Student: The target is a GGDEF domain-containing protein, with this sequence: MLFKSYSEGEKKLEHLAFSDEVTGGINKLEFQIKYRKLCRKHIAEQYAIVMMDSVDFKIVNRNLGAKNGDKLLRYFYAVMAEALKEEDREFVTRTEMDHFFLCMKETNFQVIQERLNAIVREINTFQGMDLPKYKIRFRRGISFGDSSETDVTVIQDQARAALKNQK

The starting minibinder is: MTDDEKELFKDEFTQLAKENPGNGSLVKIILSIYEQFKDTASPEKMAAILKALKDDDDDALLAALRQ

Folding the sequences together gives this model.
């Protein structure tokens, strides 16, 4: 029925307004709200804020086309989210293109890197659509939560700076 | 929502932001919510969001946003 189809379209649009249109996951507004909650509980210092972006996404996206590029981003999100523990208040968002931010309950750099390595290994097991033959690599920038700074973009900018200073 | 309802909620969200000077992250959240939902959310959803913001209840806020 046309009425039922129209009503279903309205619900889909409303859902997309609070989620990332590409991945279907949480958007940056929800990421900020969840981070602010950690700050208000005075536990943000127990968390790392990690930025990840893929090294060759433009090349991969060009070879796969826009729809398949979106599928790849959705897959990246799914693997990252599955590796995170909701019971530890961990979460991930994509802010733009291939830029992802993870909130991980870890303070030890070695443990953080090991968890990120596992995520990248799982991503590289993808056997879905026609993926390129080379391995997907990610750059990473790590910062830590600060309960006195409830604006997550300040912490995200620190992670971005760390990512860009990699040699 | 009707145009009258949109204007009413614009005033409510604007007033709530003004009542929280110096709380920049909350103000950003309040204004971002209005901008993201003003054209798509039901008046009932917007009212639930406003109540959660006024109650300073992050769990209720997330629940209302997901409804």
């Amino acid at each position: 029925m046309l009425f039922k189809s129209y009503s279903e379209g309205e619900k889909k649009l409303e859902h997309l307004a609070f989620s990332d249109e590409v991945t279907g996951g949480i958007n940056k507004l929800e990421f900020q709200i969840k981070y602010r909650k950690l700050c208000r509980k005075h536990i943000a210092e127990q968390y790392a804020i990690v930025m990840m972006d893929s090294v060759d996404f433009k090349i991969v996206n060009r070879n796969l086309g826009a729809k398949n590029g979106d599928k790849l981003l959705r897959y990246f999100y799914a693997v990252m989210a599955e590796a995170l523990k909701e019971e530890d208040r961990e979460f991930v968002t994509r802010t733009e293109m291939d830029h992802f931010f993870l909130c991980m309950k870890e303070t030890n750099f070695q443990v953080i890197q090991e968890r990120l390595n596992a995520i990248v290994r799982e991503i590289n097991t993808f056997q879905g659509m026609d993926l390129p033959k080379y391995k997907i690599r990610f750059r990473r920038g790590i910062s830590f939560g600060d309960s006195s700074e409830t604006d997550v973009t300040v912490i995200q900018d620190q992670a971005r700076a760390a990512l860009k200073n990699q040699k | 929502m009707t145009d009258d309802e949109k204007e009413l909620f614009k005033d409510e969200f604007t007033q709530l932001a003004k009542e929280n000077p110096g709380n920049g992250s909350l103000v950003k959240i309040i204004l971002s919510i209005y901008e993201q939902f003003k054209d798509t959310a039901s008046p009932e959803k917007m009212a639930a969001i406003l109540k959660a913001l006024k109650d300073d209840d992050d769990d209720a806020l997330l629940a209302a946003l997901r409804q």

Tutor: All structures and binding outcomes here are computed predictions, not measurements.

Student: Are leucine in place of the binder's Ile29 and arginine in place of its Asp56 a gain or a loss for binding?

Tutor: Seemingly a large loss, as predicted. Ile29 rests against target Gln32 and Ile33, and Asp56 forms a salt bridge with target Arg40. The mutant cannot be placed reliably. Arginine may repel Arg40, but either substitution could be responsible.

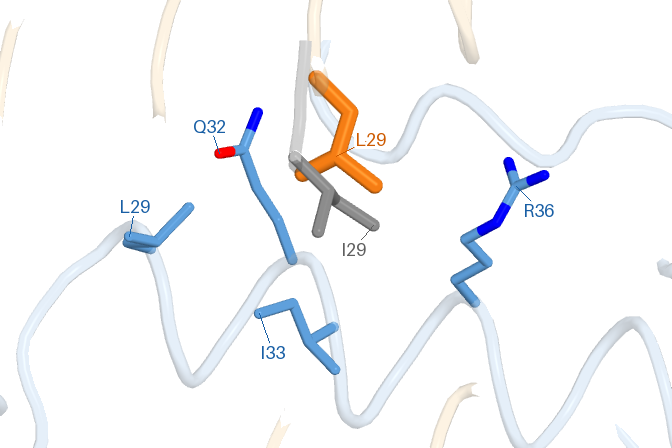
Leucine in place of Ile29 near target Leu29, Gln32, Ile33 and Arg36, with the old side chain gray, the new one orange and target residues blue. Each close-up shows one of several predicted models, with close polar atoms joined by dashes; the text goes by what most predictions agree on, which may be fewer bonds.

Student: How would you tag methionine in place of Ala41 with glutamine in place of Asp58: better, worse or tie?

Tutor: Far worse in predicted binding. Loop residue Ala41 only grazes target Glu14, whereas Asp58 in helix 4 pairs with target Arg36 and Arg40. No dependable binding arrangement emerges, possibly because glutamine lacks the charge for those bridges.

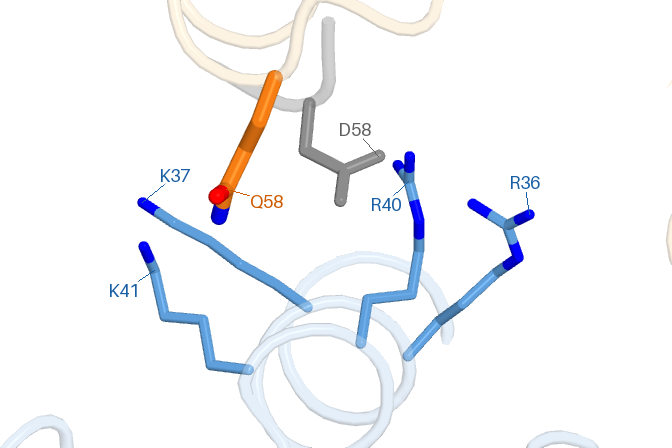
Glutamine in place of Asp58, overlaid on the earlier pose near target Arg36, Lys37 and Arg40.

Student: How is binding affected by glutamate in place of Leu26 and leucine in place of Gln36?

Tutor: Negatively, the prediction says. Position 26 trades packing against target Arg36 for salt bridges to Arg36 and Arg40, and Leu36 settles against target Ala17, which glutamine only brushed. But the binder shifts, losing contacts with target Leu13, Phe18 and Leu29, which may outweigh the new bridges.

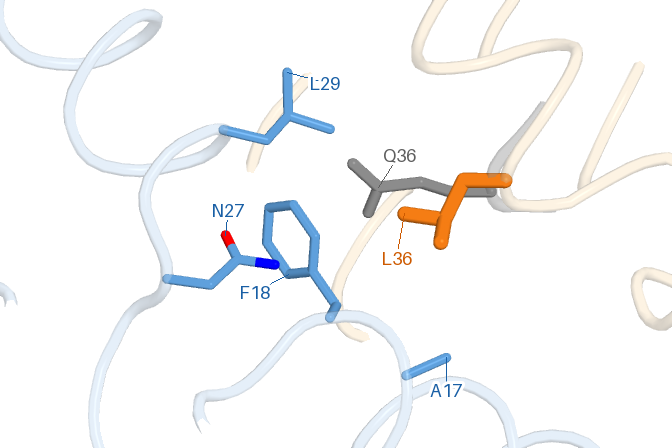
Leucine in place of Gln36 near target Ala17, Phe18, Asn27 and Leu29.

Student: Is tyrosine in place of Gln36, with asparagine in place of Arg66, an upgrade over the best design so far?

Tutor: No, it is a steep predicted downgrade, with no trustworthy placement. Arg66 lies against target Phe18 and pairs with target Glu30. Asparagine cannot keep that salt bridge, and tyrosine may crowd its site, though the effects are not separated.

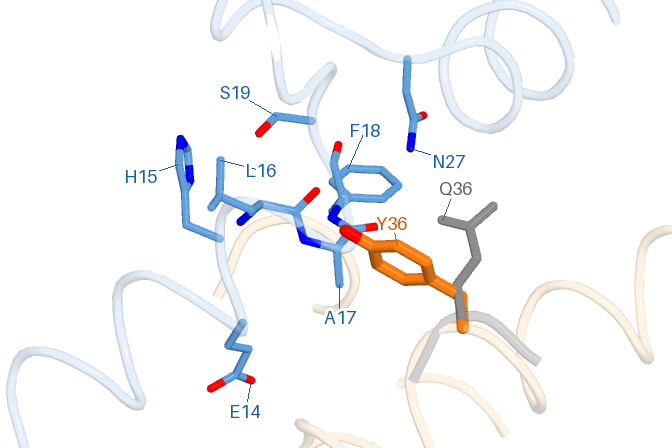
Tyrosine in place of Gln36, overlaid on the earlier pose near target Ala17, Phe18 and Asn27.

Student: Should I expect phenylalanine in place of Leu26 and valine in place of Thr40 to leave binding intact, or change it?

Tutor: Expect a change for the better, and both are carried forward. Phe26 leans on target Arg36 as leucine did, while Val40 keeps the loop's contact with target Leu13 and adds Glu14. A flat ring can suit arginine, and valine offers more nonpolar surface, so either may help.

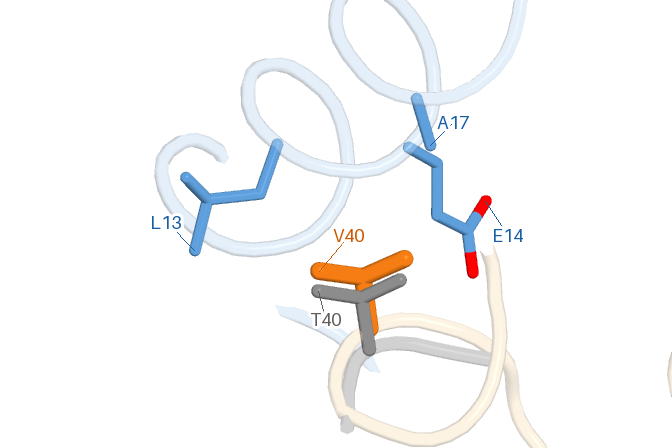
Valine in place of Thr40 near target Leu13, Glu14 and Ala17.

Student: In what direction, if any, would threonine in place of Ser25 and phenylalanine in place of Ile29 move binding?

Tutor: Sharply downward in the prediction. Ser25 hydrogen-bonds to target Thr150, and Ile29 fits against target Gln32 and Ile33. The mutant finds no convincing fit, perhaps because this face of helix 2 lacks room for the added bulk.

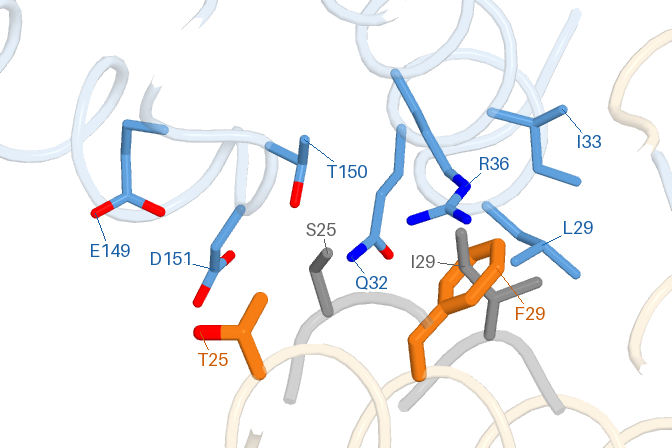
Threonine in place of Ser25 and phenylalanine in place of Ile29 near target Gln32, Ile33, Thr150 and Asp151.

Student: Is glutamine in place of Leu62 a gain or a loss, in your view?

Tutor: A large predicted loss. Leu62 nestles against target Glu30, Ile33 and Lys34, and with glutamine the binder's position becomes uncertain. This lone substitution suggests that the patch needs a hydrophobic partner.

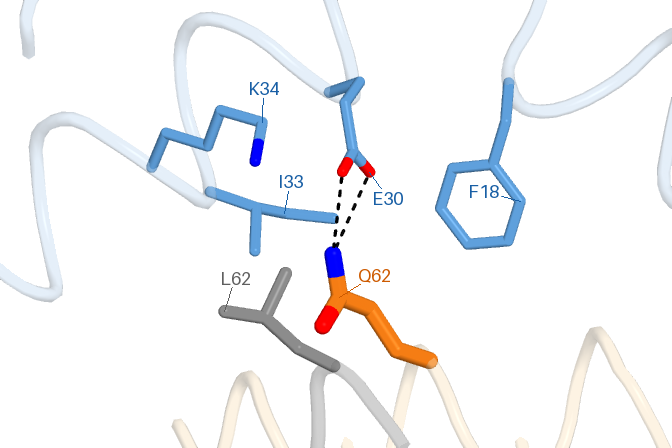
Glutamine in place of Leu62 near target Phe18, Glu30, Ile33 and Lys34.

Student: Better, worse or tie for methionine in place of Asp58?

Tutor: Worse, as modelled. Methionine touches target Arg36 and Lys37 but gives up the salt bridges to Arg36 and Arg40, and binder Asp56 loses its backbone hydrogen bond to Arg40. Packing apparently cannot replace negative charge here.

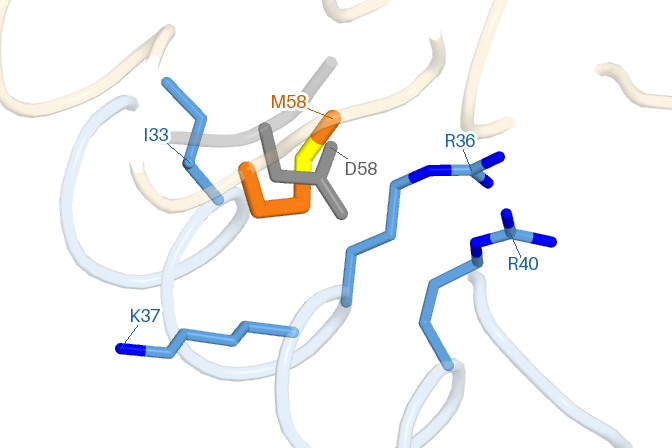
Methionine in place of Asp58 near target Arg36, Lys37 and Arg40.

Student: How does glutamine in place of Leu8 affect binding?

Tutor: It doesn't, really, in the prediction, and it is not kept. Neither residue makes a lasting target contact from helix 1. Binder Val40 loses its packing with target Leu13 and Glu14, at no evident cost.

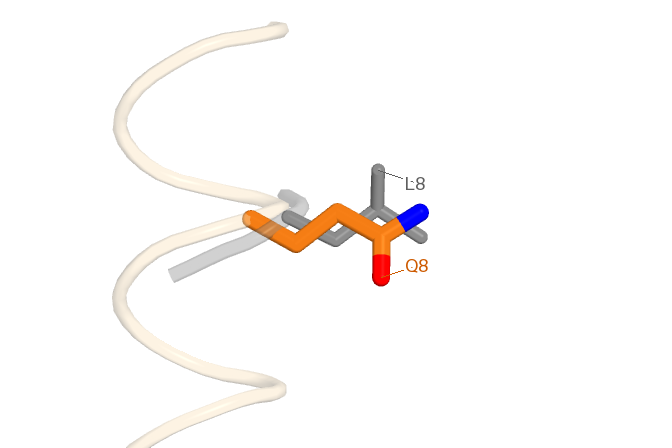
Glutamine in place of Leu8, with no target residue close enough to draw.

Student: Is leucine in place of both Asp56 and Arg66 an upgrade?

Tutor: No, it is a major predicted downgrade. Asp56 now pairs with target Arg36 and Arg40, and Arg66 with target Glu30. Leucines can make none of these salt bridges, which may be why the mutant has no reliable placement.

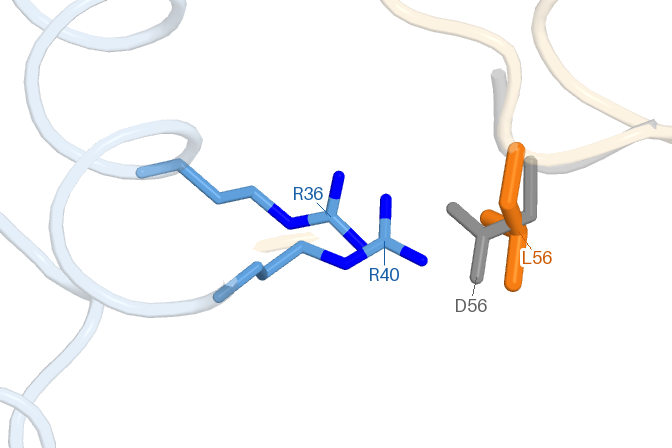
Leucine in place of Asp56, overlaid on the earlier pose near target Arg36 and Arg40.

Student: Should asparagine in place of Gln36 leave binding intact, or change it?

Tutor: It should change it for the better, by prediction, and this becomes the best design so far. The shorter amide still skims target Ala17 and Leu29 but leaves Asn27, and binder Ser42 gains a backbone hydrogen bond to target Glu14. These small changes do not clearly explain the gain.

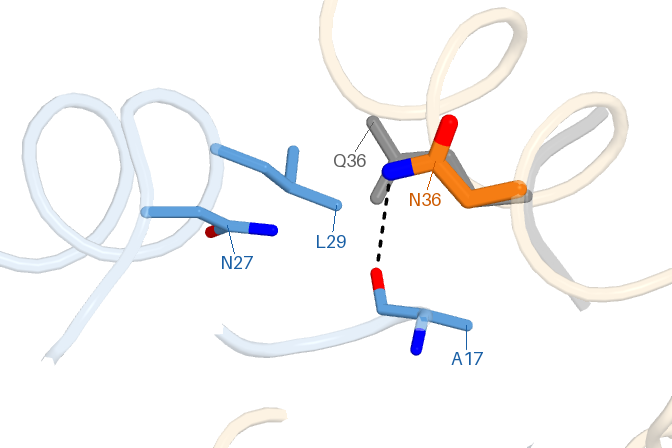
Asparagine in place of Gln36 near target Ala17, Asn27 and Leu29.

Student: Which way, if any, would glycine in place of Ser25 move binding?

Tutor: Predicted binding stays put, so serine remains. Glycine gives up packing with target Thr150 and Asp151 but hydrogen-bonds to Thr150 through the backbone. Binder Lys28 gains contacts with target Asp151 and Thr153, and binder Ile29 with target Arg36, while the Ser42 bond disappears. The changes seem to cancel.

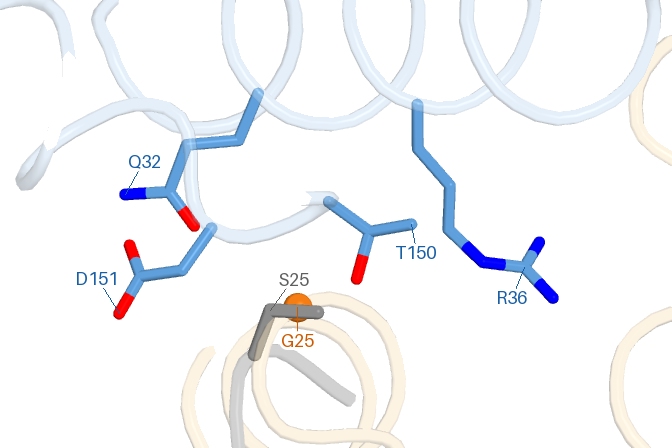
Glycine in place of Ser25 near target Arg36, Thr150 and Asp151.

Student: Would you call alanine in place of Phe26, with isoleucine in place of Leu62, a gain or a loss?

Tutor: Seemingly a heavy loss in computed binding. Alanine hardly reaches target Arg36, and isoleucine keeps target Ile33 but loses Lys34. Binder Asp56 also loses its bridge to Arg36 and its backbone bond to target Arg40. Thinner packing at either position could be the cause.

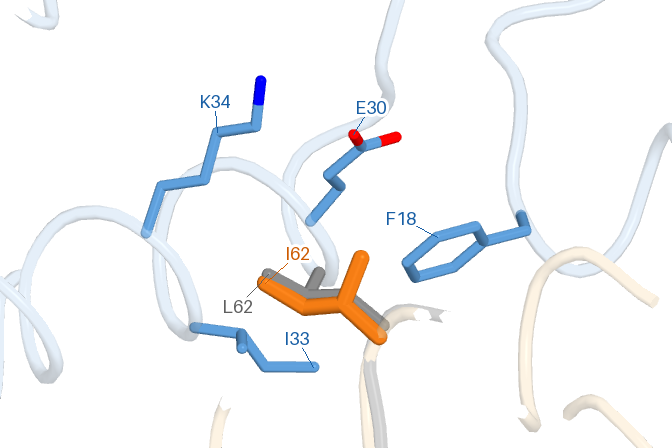
Isoleucine in place of Leu62 near target Phe18, Glu30, Ile33 and Lys34.

Student: Which tag fits leucine in place of Phe37 with valine in place of Leu62: better, worse or tie?

Tutor: Worse, by a wide predicted margin. Phe37 covers target Ala17 and Phe18, and Leu62 covers target Ile33 and Lys34. The mutant has no well-defined position, perhaps because smaller side chains leave gaps despite being hydrophobic.

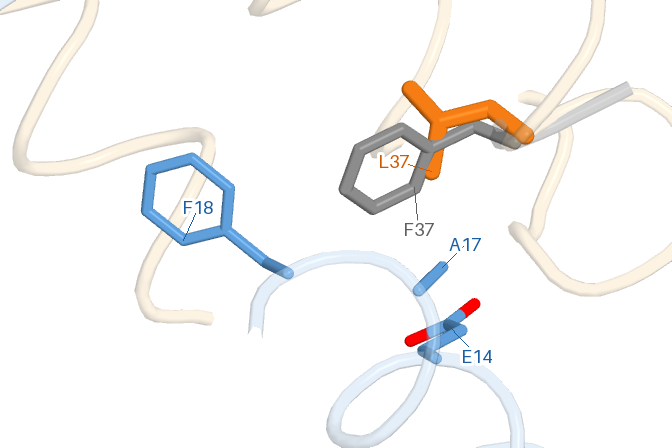
Leucine in place of Phe37, overlaid on the earlier pose near target Glu14, Ala17 and Phe18.

Student: How is binding affected by aspartate in place of Asn23 with glycine in place of Ser25?

Tutor: Positively, as modelled, and both are kept. Asn23 only brushed target Arg36, whereas Asp23 forms a salt bridge with it and hydrogen-bonds to target Thr150. The contact changes seen with glycine recur. Since glycine alone tied, aspartate probably supplies the gain, though it may rely on glycine nearby.

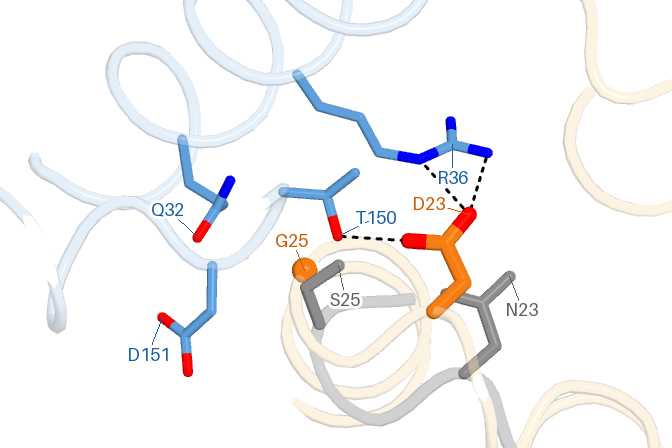
Aspartate in place of Asn23 and glycine in place of Ser25 near target Arg36, Thr150 and Asp151.

Student: Is glutamate in place of Phe26, with tryptophan in place of Leu65, an upgrade?

Tutor: No, it is a severe predicted downgrade, and no credible complex emerges. Glutamate removes the ring lying on target Arg36, and tryptophan may be too large where Leu65 meets target Phe18. Neither is tested alone.

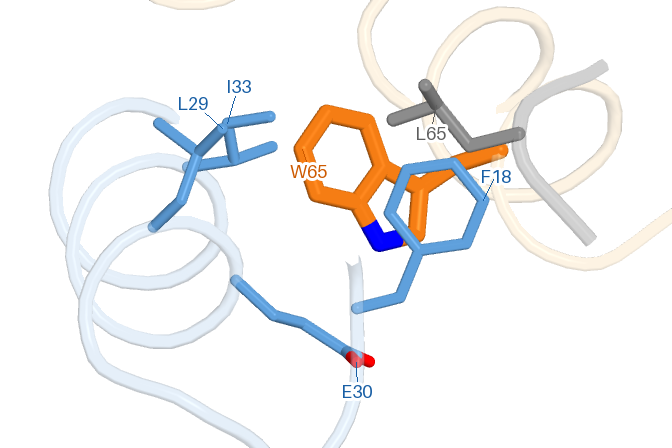
Tryptophan in place of Leu65 near target Phe18, Leu29, Glu30 and Ile33.

Student: Which design is best overall?

Tutor: The one carrying Asp23, Gly25, Phe26, Asn36 and Val40. It is predicted to bind far better than the start, with a confidently modelled interface: MTDDEKELFKDEFTQLAKENPGDGGFVKIILSIYENFKDVASPEKMAAILKALKDDDDDALLAALRQ

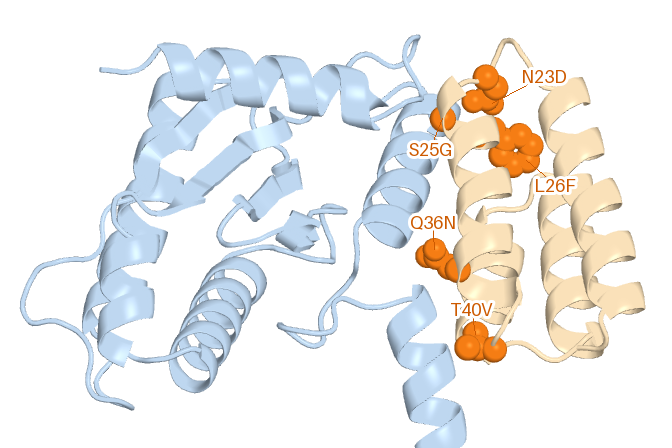
The final complex, with the target pale blue, the binder pale orange and side chains that differ from the start as orange spheres.

Student: What does this target want from a binder?

Tutor: The predictions favor aspartates at binder positions 23, 56, 58 and 59, facing the target's basic Arg36, Lys37 and Arg40. Binder Lys28, Lys45 and Arg66 supply the opposite charge for target Asp151, Glu14 and Glu30, respectively.

They also favor close hydrophobic packing, with binder Ile29, Ile33, Phe37, Leu61, Leu62 and Leu65 over target Ala17, Phe18, Leu29 and Ile33. Alongside these, Phe26 rests on target Arg36 and Val40 on target Leu13 and Glu14. Small residues suit binder position 25, and a short amide suits position 36, where it ends up hydrogen-bonding to the backbone of target Ala17.

The clearest things to avoid are a polar residue at binder position 62 and an uncharged one at 58. Paired substitutions also argue, less directly, against shrinking 26, 37 or 62, enlarging 29, 36 or 65, putting glutamate at 26, and removing the charges at 56 and 66.